Designing a minibinder against Regulator of ribonuclease activity B

The target, Regulator of ribonuclease activity B: MAHSFLDEQREETRLIIDELLEDGSDPEALYTIEHHLSADDFDTLEKVAVEAFKLGYEVTDAEELEVEGGEKLMCCDAVSEIALQAELIDAQVEQLFTLTQRLEVNYDGWGTYFEDPDGEEEEGDEFDQDDEDGPADRDEVPATRH

The starting binder, 92 residues long: PLPPAPPEGYAYYPVPNEENPLITLARQARSAKRYLRRMPLSEERRAAVLAEIRRARRRMARLVDAAGGDRAARRRVYRRFRRELREIFAAQ

Predicted complex (target, then binder):
């Protein structure tokens, strides 16, 4: 069979990396890569979870996933923390997809989070950001807003 | 590691499984719900935000269905869902 799924996933990986970087995500951060795994029942999912753990992934607890239209699946994530490099992610996708095919589990894709290049300084120091365009630093005005 | 709530709200970027776009939406919503559980909100506010997430997902599901097999159109739906989720969280 052609490797059309993996070719499509490689394309989607590069598109999302481009989108992350276009949105201003940090190109040099380590990213938490969450590979999504699902199965019809817990026992099947648990088998793939054990194997993913042996491969070095952090594996989250199984839980139910409700899909629009009423389908219910058991799901977990295989998680790694790696550089945002398409080739590294491709290798993980291939590894986990191959595993899921062998164990008759679904590989549902992956996801990650925006990494703020200015991280710690933007975590909620927004007391300055809630100032109106007016100068919150007009010093003779008491602490009442405006 | 469980990330802290980022200042700009929810910022999860999915790479879809093109075989089942409804699973992709379910995963986006699940990620948003996990993020919501970490936010310092009252139970009342948390329930309201959860209802907003559910409404947004239902809208995205209709848009994904309308996109059919058009991959670019489906990508636009996932991107729109991310943007709407960010806006929901940023309003908190």
């Amino acid at each position: 069979m052609a490797h059309s799924f993996l070719d499509e996933q490689r394309e989607e990986t590069r598109l999302i990396i481009d989108e992350l970087l276009e949105d201003g995500s940090d190109p040099e951060a380590l990213y938490t890569i969450e590979h999504h795994l699902s199965a019809d029942d817990f026992d099947t999912l648990e088998k793939v979870a054990v194997e993913a753990f042996k491969l070095g992934y952090e594996v989250t607890d199984a839980e139910e996933l409700e899909v629009e239209g009423g389908e219910k699946l058991m799901c977990c994530d295989a998680v790694s923390e790696i550089a945002l490099q398409a080739e590294l992610i491709d290798a993980q996708v291939e590894q986990l997809f191959t595993l899921t095919q062998r164990l008759e589990v679904n590989y549902d894709g992956w996801g990650t989070y925006f990494e703020d290049p200015d991280g710690e300084e933007e975590e909620g120091d927004e007391f300055d950001q809630d100032d109106e365009d007016g100068p919150a630093d007009r010093d003779e005005v008491p602490a009442t807003r405006h | 590691p469980l990330p802290p709530a980022p200042p700009e709200g929810y910022a999860y970027y999915p790479v879809p499984n093109e075989e089942n776009p409804l699973i992709t939406l379910a995963r986006q919503a699940r990620s948003a719900k996990r993020y919501l559980r970490r936010m310092p909100l009252s139970e009342e506010r948390r329930a309201a935000v959860l209802a907003e997430i559910r409404r947004a997902r239902r809208r995205m599901a209709r848009l994904v269905d309308a996109a059919g097999g058009d991959r670019a159109a489906r990508r636009r739906v996932y991107r729109r869902f991310r943007r709407e989720l960010r806006e929901i969280f940023a309003a908190q």

The site is acidic, with hydrophobic patches. A binder strand pairs with the target's backbone from Trp110 to Phe114. The binder's first helix lies across the target's sheet near Leu65 and Asp77, and its third faces the target helix bearing Glu12 and Glu19.

All structures and binding outcomes here are predictions from modelled interfaces, not measurements. Each mutant is made from the template, the best design so far. Binder residues are spelled out, while three-letter names denote target residues.

The first mutant changes alanine 26 and arginine 30 to proline, arginine 34 to leucine and arginine 71 to methionine. The alanine touches Leu65 and Val67; the arginines pair with acids including Asp77 and Glu12. Predicted affinity decreases sharply. No reliable binding mode emerges, probably because prolines disrupt the first helix while salt bridges are removed.

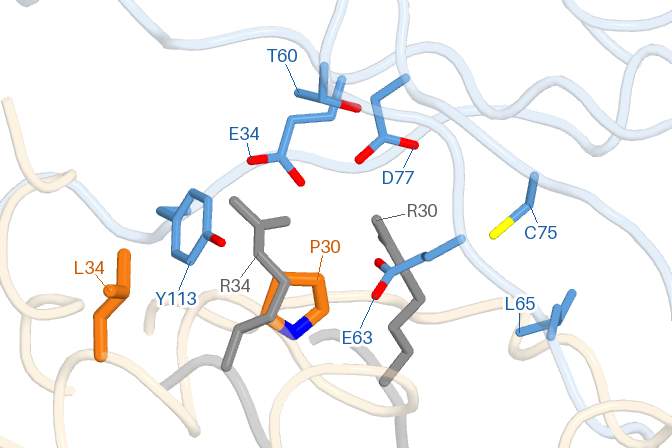
Arginine 30 to proline and arginine 34 to leucine, overlaid on the earlier pose near Glu34, Glu63 and Asp77, with old side chains gray, new ones orange and target residues blue. Dashes in these pictures mark polar contacts in a single prediction; some don't hold up in repeat predictions, and the text doesn't count them.

Next comes tyrosine 12 to arginine. This strand residue hydrogen-bonds to His36 and lies against Gly111, Thr112 and Tyr113. The modelled interface deteriorates greatly. Arginine reaches Glu34, but the binder shifts and loses its backbone bond to Phe114, suggesting that a salt bridge cannot replace the ring's fit.

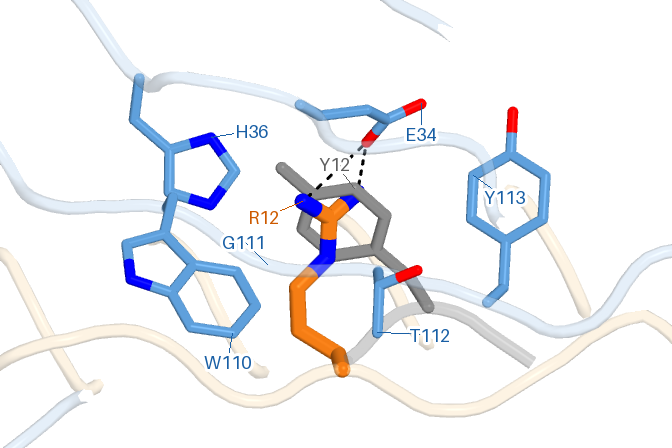
Tyrosine 12 to arginine, near Glu34, His36 and Tyr113.

Tyrosine 13 to glutamate replaces a ring that contacts Ile16, Leu20 and Phe114 and hydrogen-bonds to Asp23. This mutant is expected to be a weaker binder. The strand slips, and glutamate bonds to Gln9, Thr13 and Trp110. A carboxylate probably suits the original hydrophobic, acid-rimmed patch poorly.

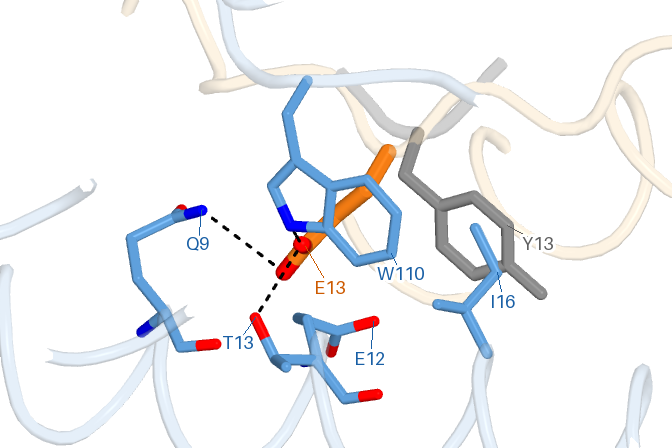
Tyrosine 13 to glutamate near Gln9, Thr13 and Trp110, with the old binder overlaid on the new pose.

In the second helix, arginine 57 to glutamine alters a residue that bonds to the Glu66 backbone and pairs with Glu68. Predicted affinity increases, and this becomes the template. Glutamine keeps the backbone bond without the salt bridge, while proline 16 gains a backbone bond to Gln9. The local contacts do not explain the gain.

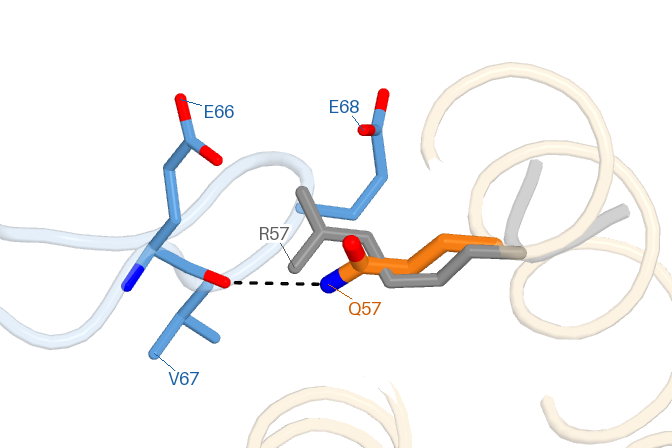
Arginine 57 to glutamine, near Glu66, Val67 and Glu68.

Another mutant combines tyrosine 13 to asparagine, arginine 30 to glutamate, arginine 38 to phenylalanine and arginine 79 to leucine. The tyrosine covers Ile16 and Leu20, arginines 30 and 79 meet the Glu63 region and Glu19 respectively, and arginine 38 has no lasting partner. The set is predicted to destabilize the complex severely. The binder moves, with asparagine bonding to Glu12, glutamate near Glu63, and neither new hydrophobic residue engaged. Lost packing and charge repulsion may both contribute.

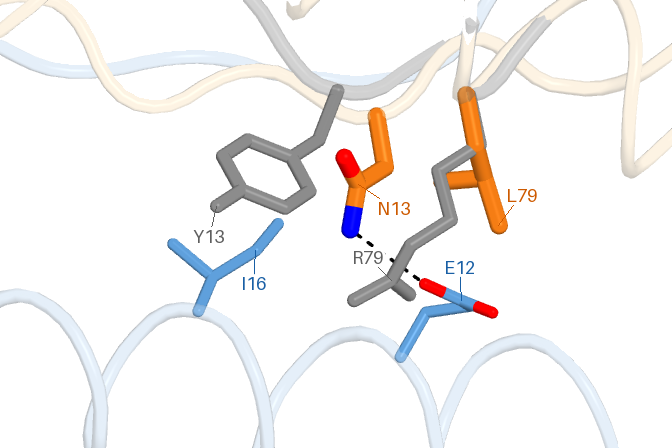
Tyrosine 13 to asparagine and arginine 79 to leucine near Glu12 and Ile16, with the old binder overlaid on the new pose.

Arginine 27 to tyrosine changes a first-helix residue resting against His36, Asp108 and Gly109. Predicted affinity is essentially unchanged, so the template stays. The ring contacts His36, Leu65 and Cys75 and hydrogen-bonds to Asp108, perhaps offsetting arginine's lost bonds to the target backbone.

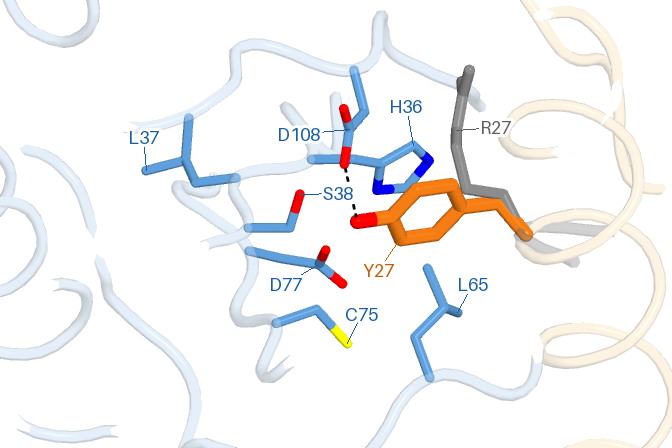
Arginine 27 to tyrosine, near His36, Leu65, Cys75 and Asp108.

Arginine 27 to tyrosine returns alongside alanine 11 to glycine, proline 14 to valine and arginine 71 to glutamine. The alanine's backbone bonds to Phe114, the proline grazes Trp110, and arginine 71 pairs with Glu11 and Glu12. The modelled interface improves, and all four edits enter the template. Glycine keeps the backbone bond, valine touches lightly, and glutamine bonds to Glu12. In the shifted pose, tyrosine 12 bonds to Glu34 and His36. Since tyrosine 27 alone is neutral, the gain presumably needs at least one of the other edits.

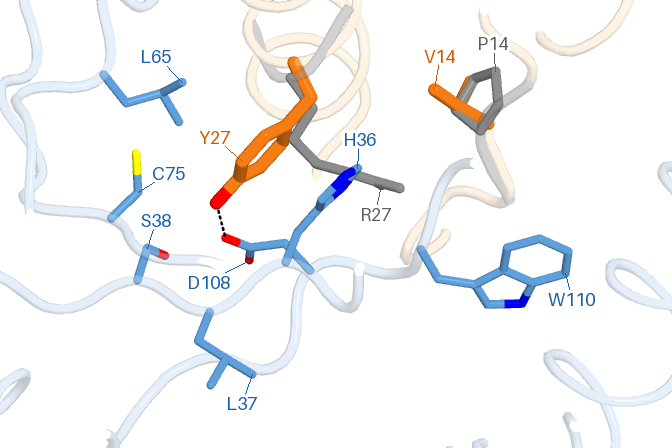
Arginine 27 to tyrosine and proline 14 to valine, near His36, Asp108 and Trp110.

Now tyrosine 13 goes to glutamate, arginine 54 to asparagine, and arginines 79 and 82 to tyrosine. Tyrosine 13 occupies the Ile16 patch, arginine 54 pairs with Glu66, and the other arginines with Glu19. Predicted affinity decreases. Those salt bridges vanish, and glutamate sits beside Glu19 and Asp23, where repulsion is likely.

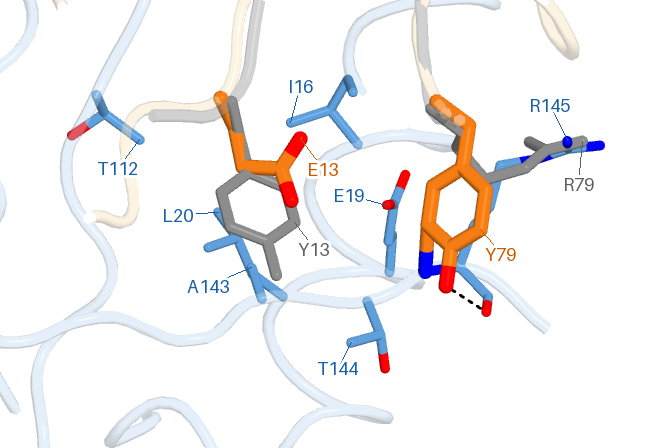
Tyrosine 13 to glutamate and arginine 79 to tyrosine, near Ile16, Glu19 and Leu20.

Consider glutamate 18 to alanine, arginine 30 to aspartate, lysine 33 to proline and arginine 38 to tyrosine. The originals respectively touch Glu8, pair with Asp77, pair with Glu66 and brush Asp128. A weaker binder is expected. Alanine still touches Glu8, but both salt bridges disappear and aspartate approaches Glu63. Repulsion and a proline within the helix are plausible causes.

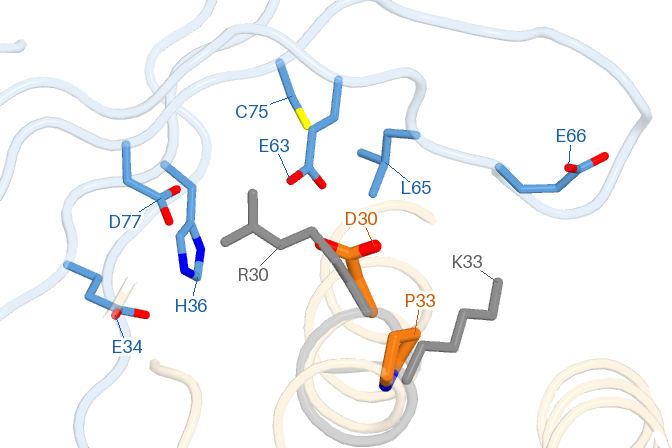
Arginine 30 to aspartate and lysine 33 to proline, near Glu63, Glu66 and Asp77.

The following mutant changes glycine 11 to valine, tyrosine 12 to leucine, valine 14 to phenylalanine and arginine 82 to tyrosine. In the template, glycine bonds to Phe114, tyrosine to Glu34 and His36, and arginine to Glu19, while valine skims Trp110. The modelled interface deteriorates markedly. The three new strand residues make only glancing contact and tyrosine 82 finds no partner, suggesting a poorly seated strand.

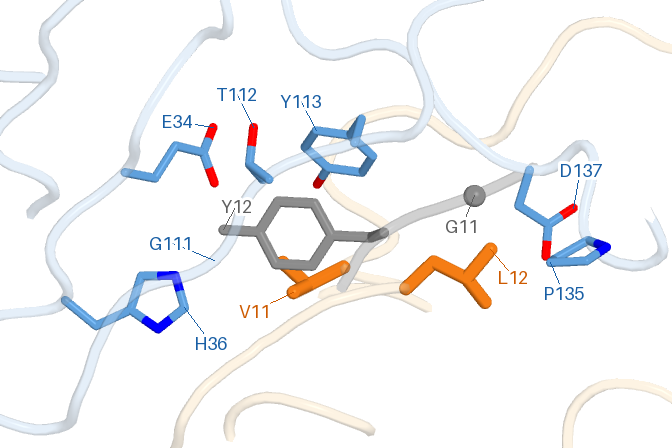
Tyrosine 12 to leucine and glycine 11 to valine, near Glu34, His36, Thr112 and Tyr113.

Tyrosine 12 to phenylalanine comes with valine 14 to aspartate, valine 15 to tyrosine and alanine 26 to methionine. Positions 12 and 14 start as just described; valine 15 nestles against Glu12, Ile16 and Trp110, and the alanine against Leu65 and Val67. Predicted affinity decreases steeply. Aspartate bonds to His36 and methionine touches Glu66 and Val67, but phenylalanine retains only Tyr113, and tyrosine 15 packs only against Ile16. The missing hydroxyl and added bulk may both matter.

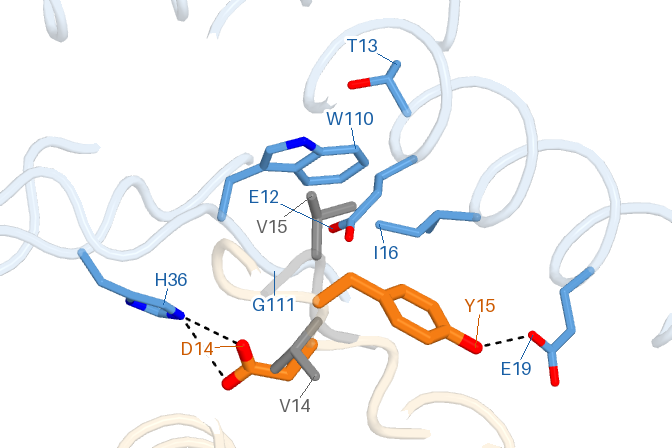
Valine 15 to tyrosine and valine 14 to aspartate, near Ile16, His36 and Trp110.

Arginine 54 to alanine shortens a side chain paired with Glu66. Predicted affinity holds steady, and the template is kept. Alanine makes no lasting contact, while arginine 82 picks up Asp23, so the Glu66 bridge appears dispensable.

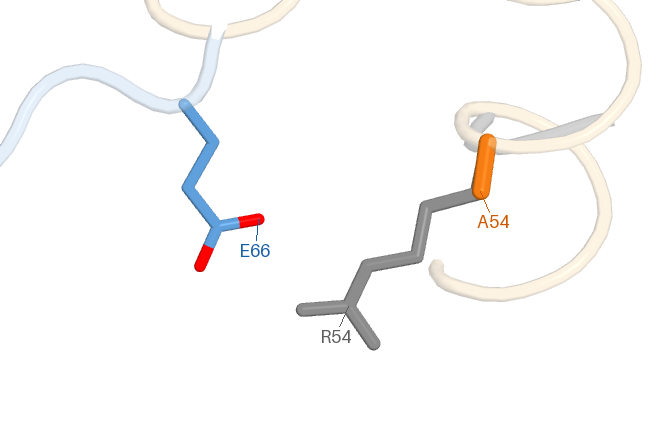
Arginine 54 to alanine, near Glu66.

Next are proline 4 to glutamate, glutamate 18 to aspartate, alanine 26 to glycine and lysine 33 to glutamate. The originals respectively graze Glu126, touch Glu8, rest on Leu65 and pair with Glu66. The modelled interface is about as good, and the edits are not kept. Neither new glutamate engages, aspartate remains near Glu8 and Glu12, and glycine makes faint contact. The lost interactions seem peripheral.

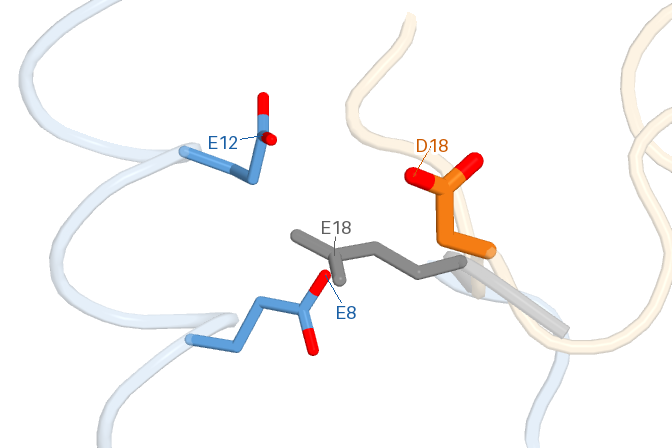
Glutamate 18 to aspartate, near Glu8 and Glu12.

Valine 15 to tyrosine is now joined by asparagine 17 to aspartate, glutamine 57 to glutamate and arginine 82 to tyrosine. Valine sits against Ile16 and Trp110, asparagine touches Phe5 and bonds to the Tyr107 and Asp108 backbones, glutamine bonds to Glu66, and arginine to Glu19. This is expected to be a much weaker binder. Tyrosine 15 reaches Gln9 in a shifted pose, position 82 disengages, and the new acids face Asp108 and Glu68. Repulsion probably contributes, though no edit is isolated.

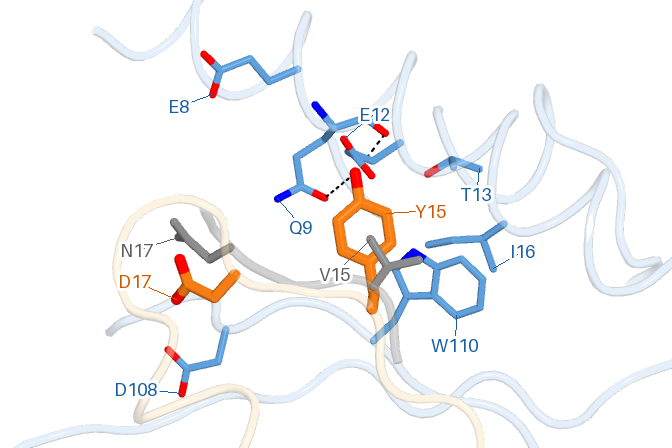
Valine 15 to tyrosine and asparagine 17 to aspartate near Gln9, Asp108 and Trp110, with the old binder overlaid on the new pose.

Arginine 38 to glutamate reverses a charge that only brushes Asp128. Predicted affinity hardly moves, and the template stands. Glutamate has no regular partner, so the position probably lies outside the working interface.

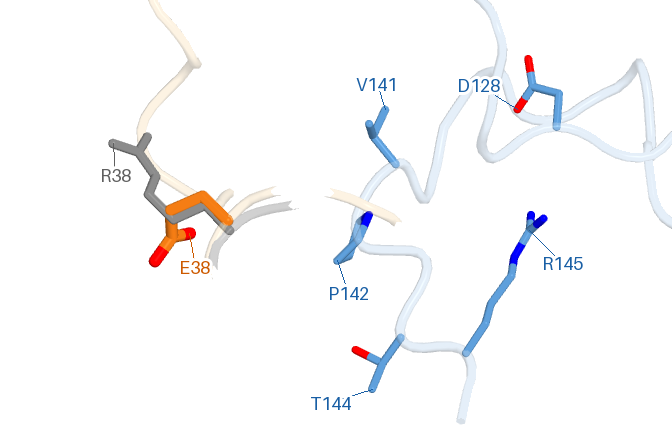
Arginine 38 to glutamate, with Asp128 and Arg145.

A further mutant changes asparagine 20 to glutamate, alanine 26 to valine, arginine 38 to lysine and arginine 75 to serine. Positions 20 and 38 are largely free, the alanine touches Leu65 and Val67, and arginine 75 contacts Leu15 and pairs with Glu12. The set is predicted neither to stabilize nor to destabilize the complex, and is not adopted. Valine keeps Leu65 and serine scarcely reaches Glu12; new contacts with Phe5 and Asp108 in the shifted pose may compensate.

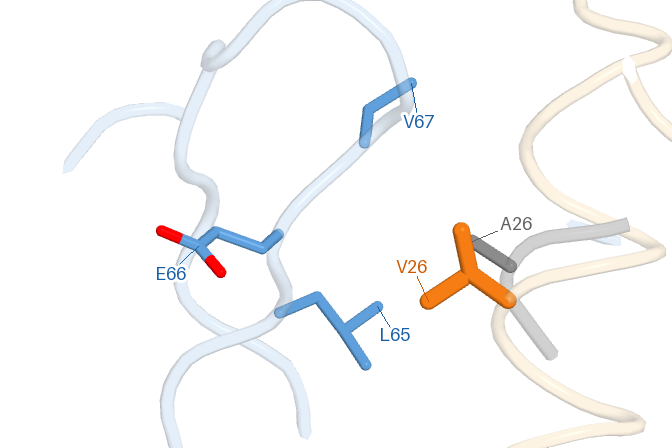
Alanine 26 to valine, near Leu65, Glu66 and Val67.

The best design overall carries alanine 11 to glycine, proline 14 to valine, arginine 27 to tyrosine, and arginines 57 and 71 to glutamine. It is expected to be a much stronger binder than the start, and its interface is modelled with confidence.

Its sequence: PLPPAPPEGYGYYVVPNEENPLITLAYQARSAKRYLRRMPLSEERRAAVLAEIRRAQRRMARLVDAAGGDQAARRRVYRRFRRELREIFAAQ

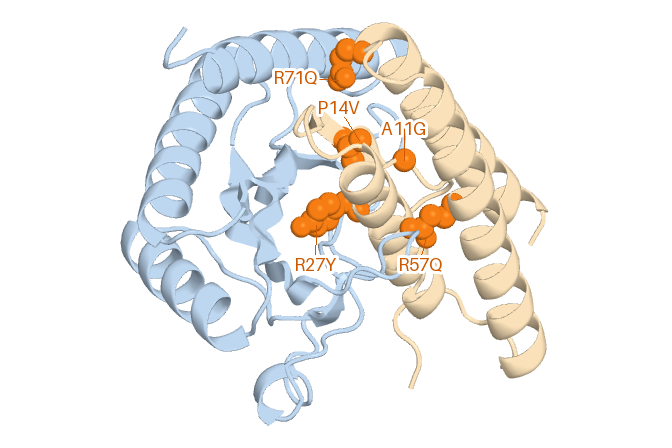
The final complex, with the target pale blue, the binder pale orange and side chains that differ from the start as orange spheres.

The predictions favor a well-seated binder strand with tyrosine 12 against Glu34 and His36, and tyrosine 13 over Ile16 and Leu20, reaching Asp23. Single edits support both tyrosines. Combined edits suggest, less firmly, keeping a compact valine at 15, a neutral asparagine at 17, and arginines at 30, 34, 79 and 82 opposite the target's acids.

Not every salt bridge is needed: the models prefer glutamine at 57, accept tyrosine or arginine at 27, and tolerate losing positive charge at 33, 38, 54, 71 and 75. They disfavor acids at 13 and, in combined edits, at 17, 30 and 57, along with a bulky ring at 15 and prolines within the first helix.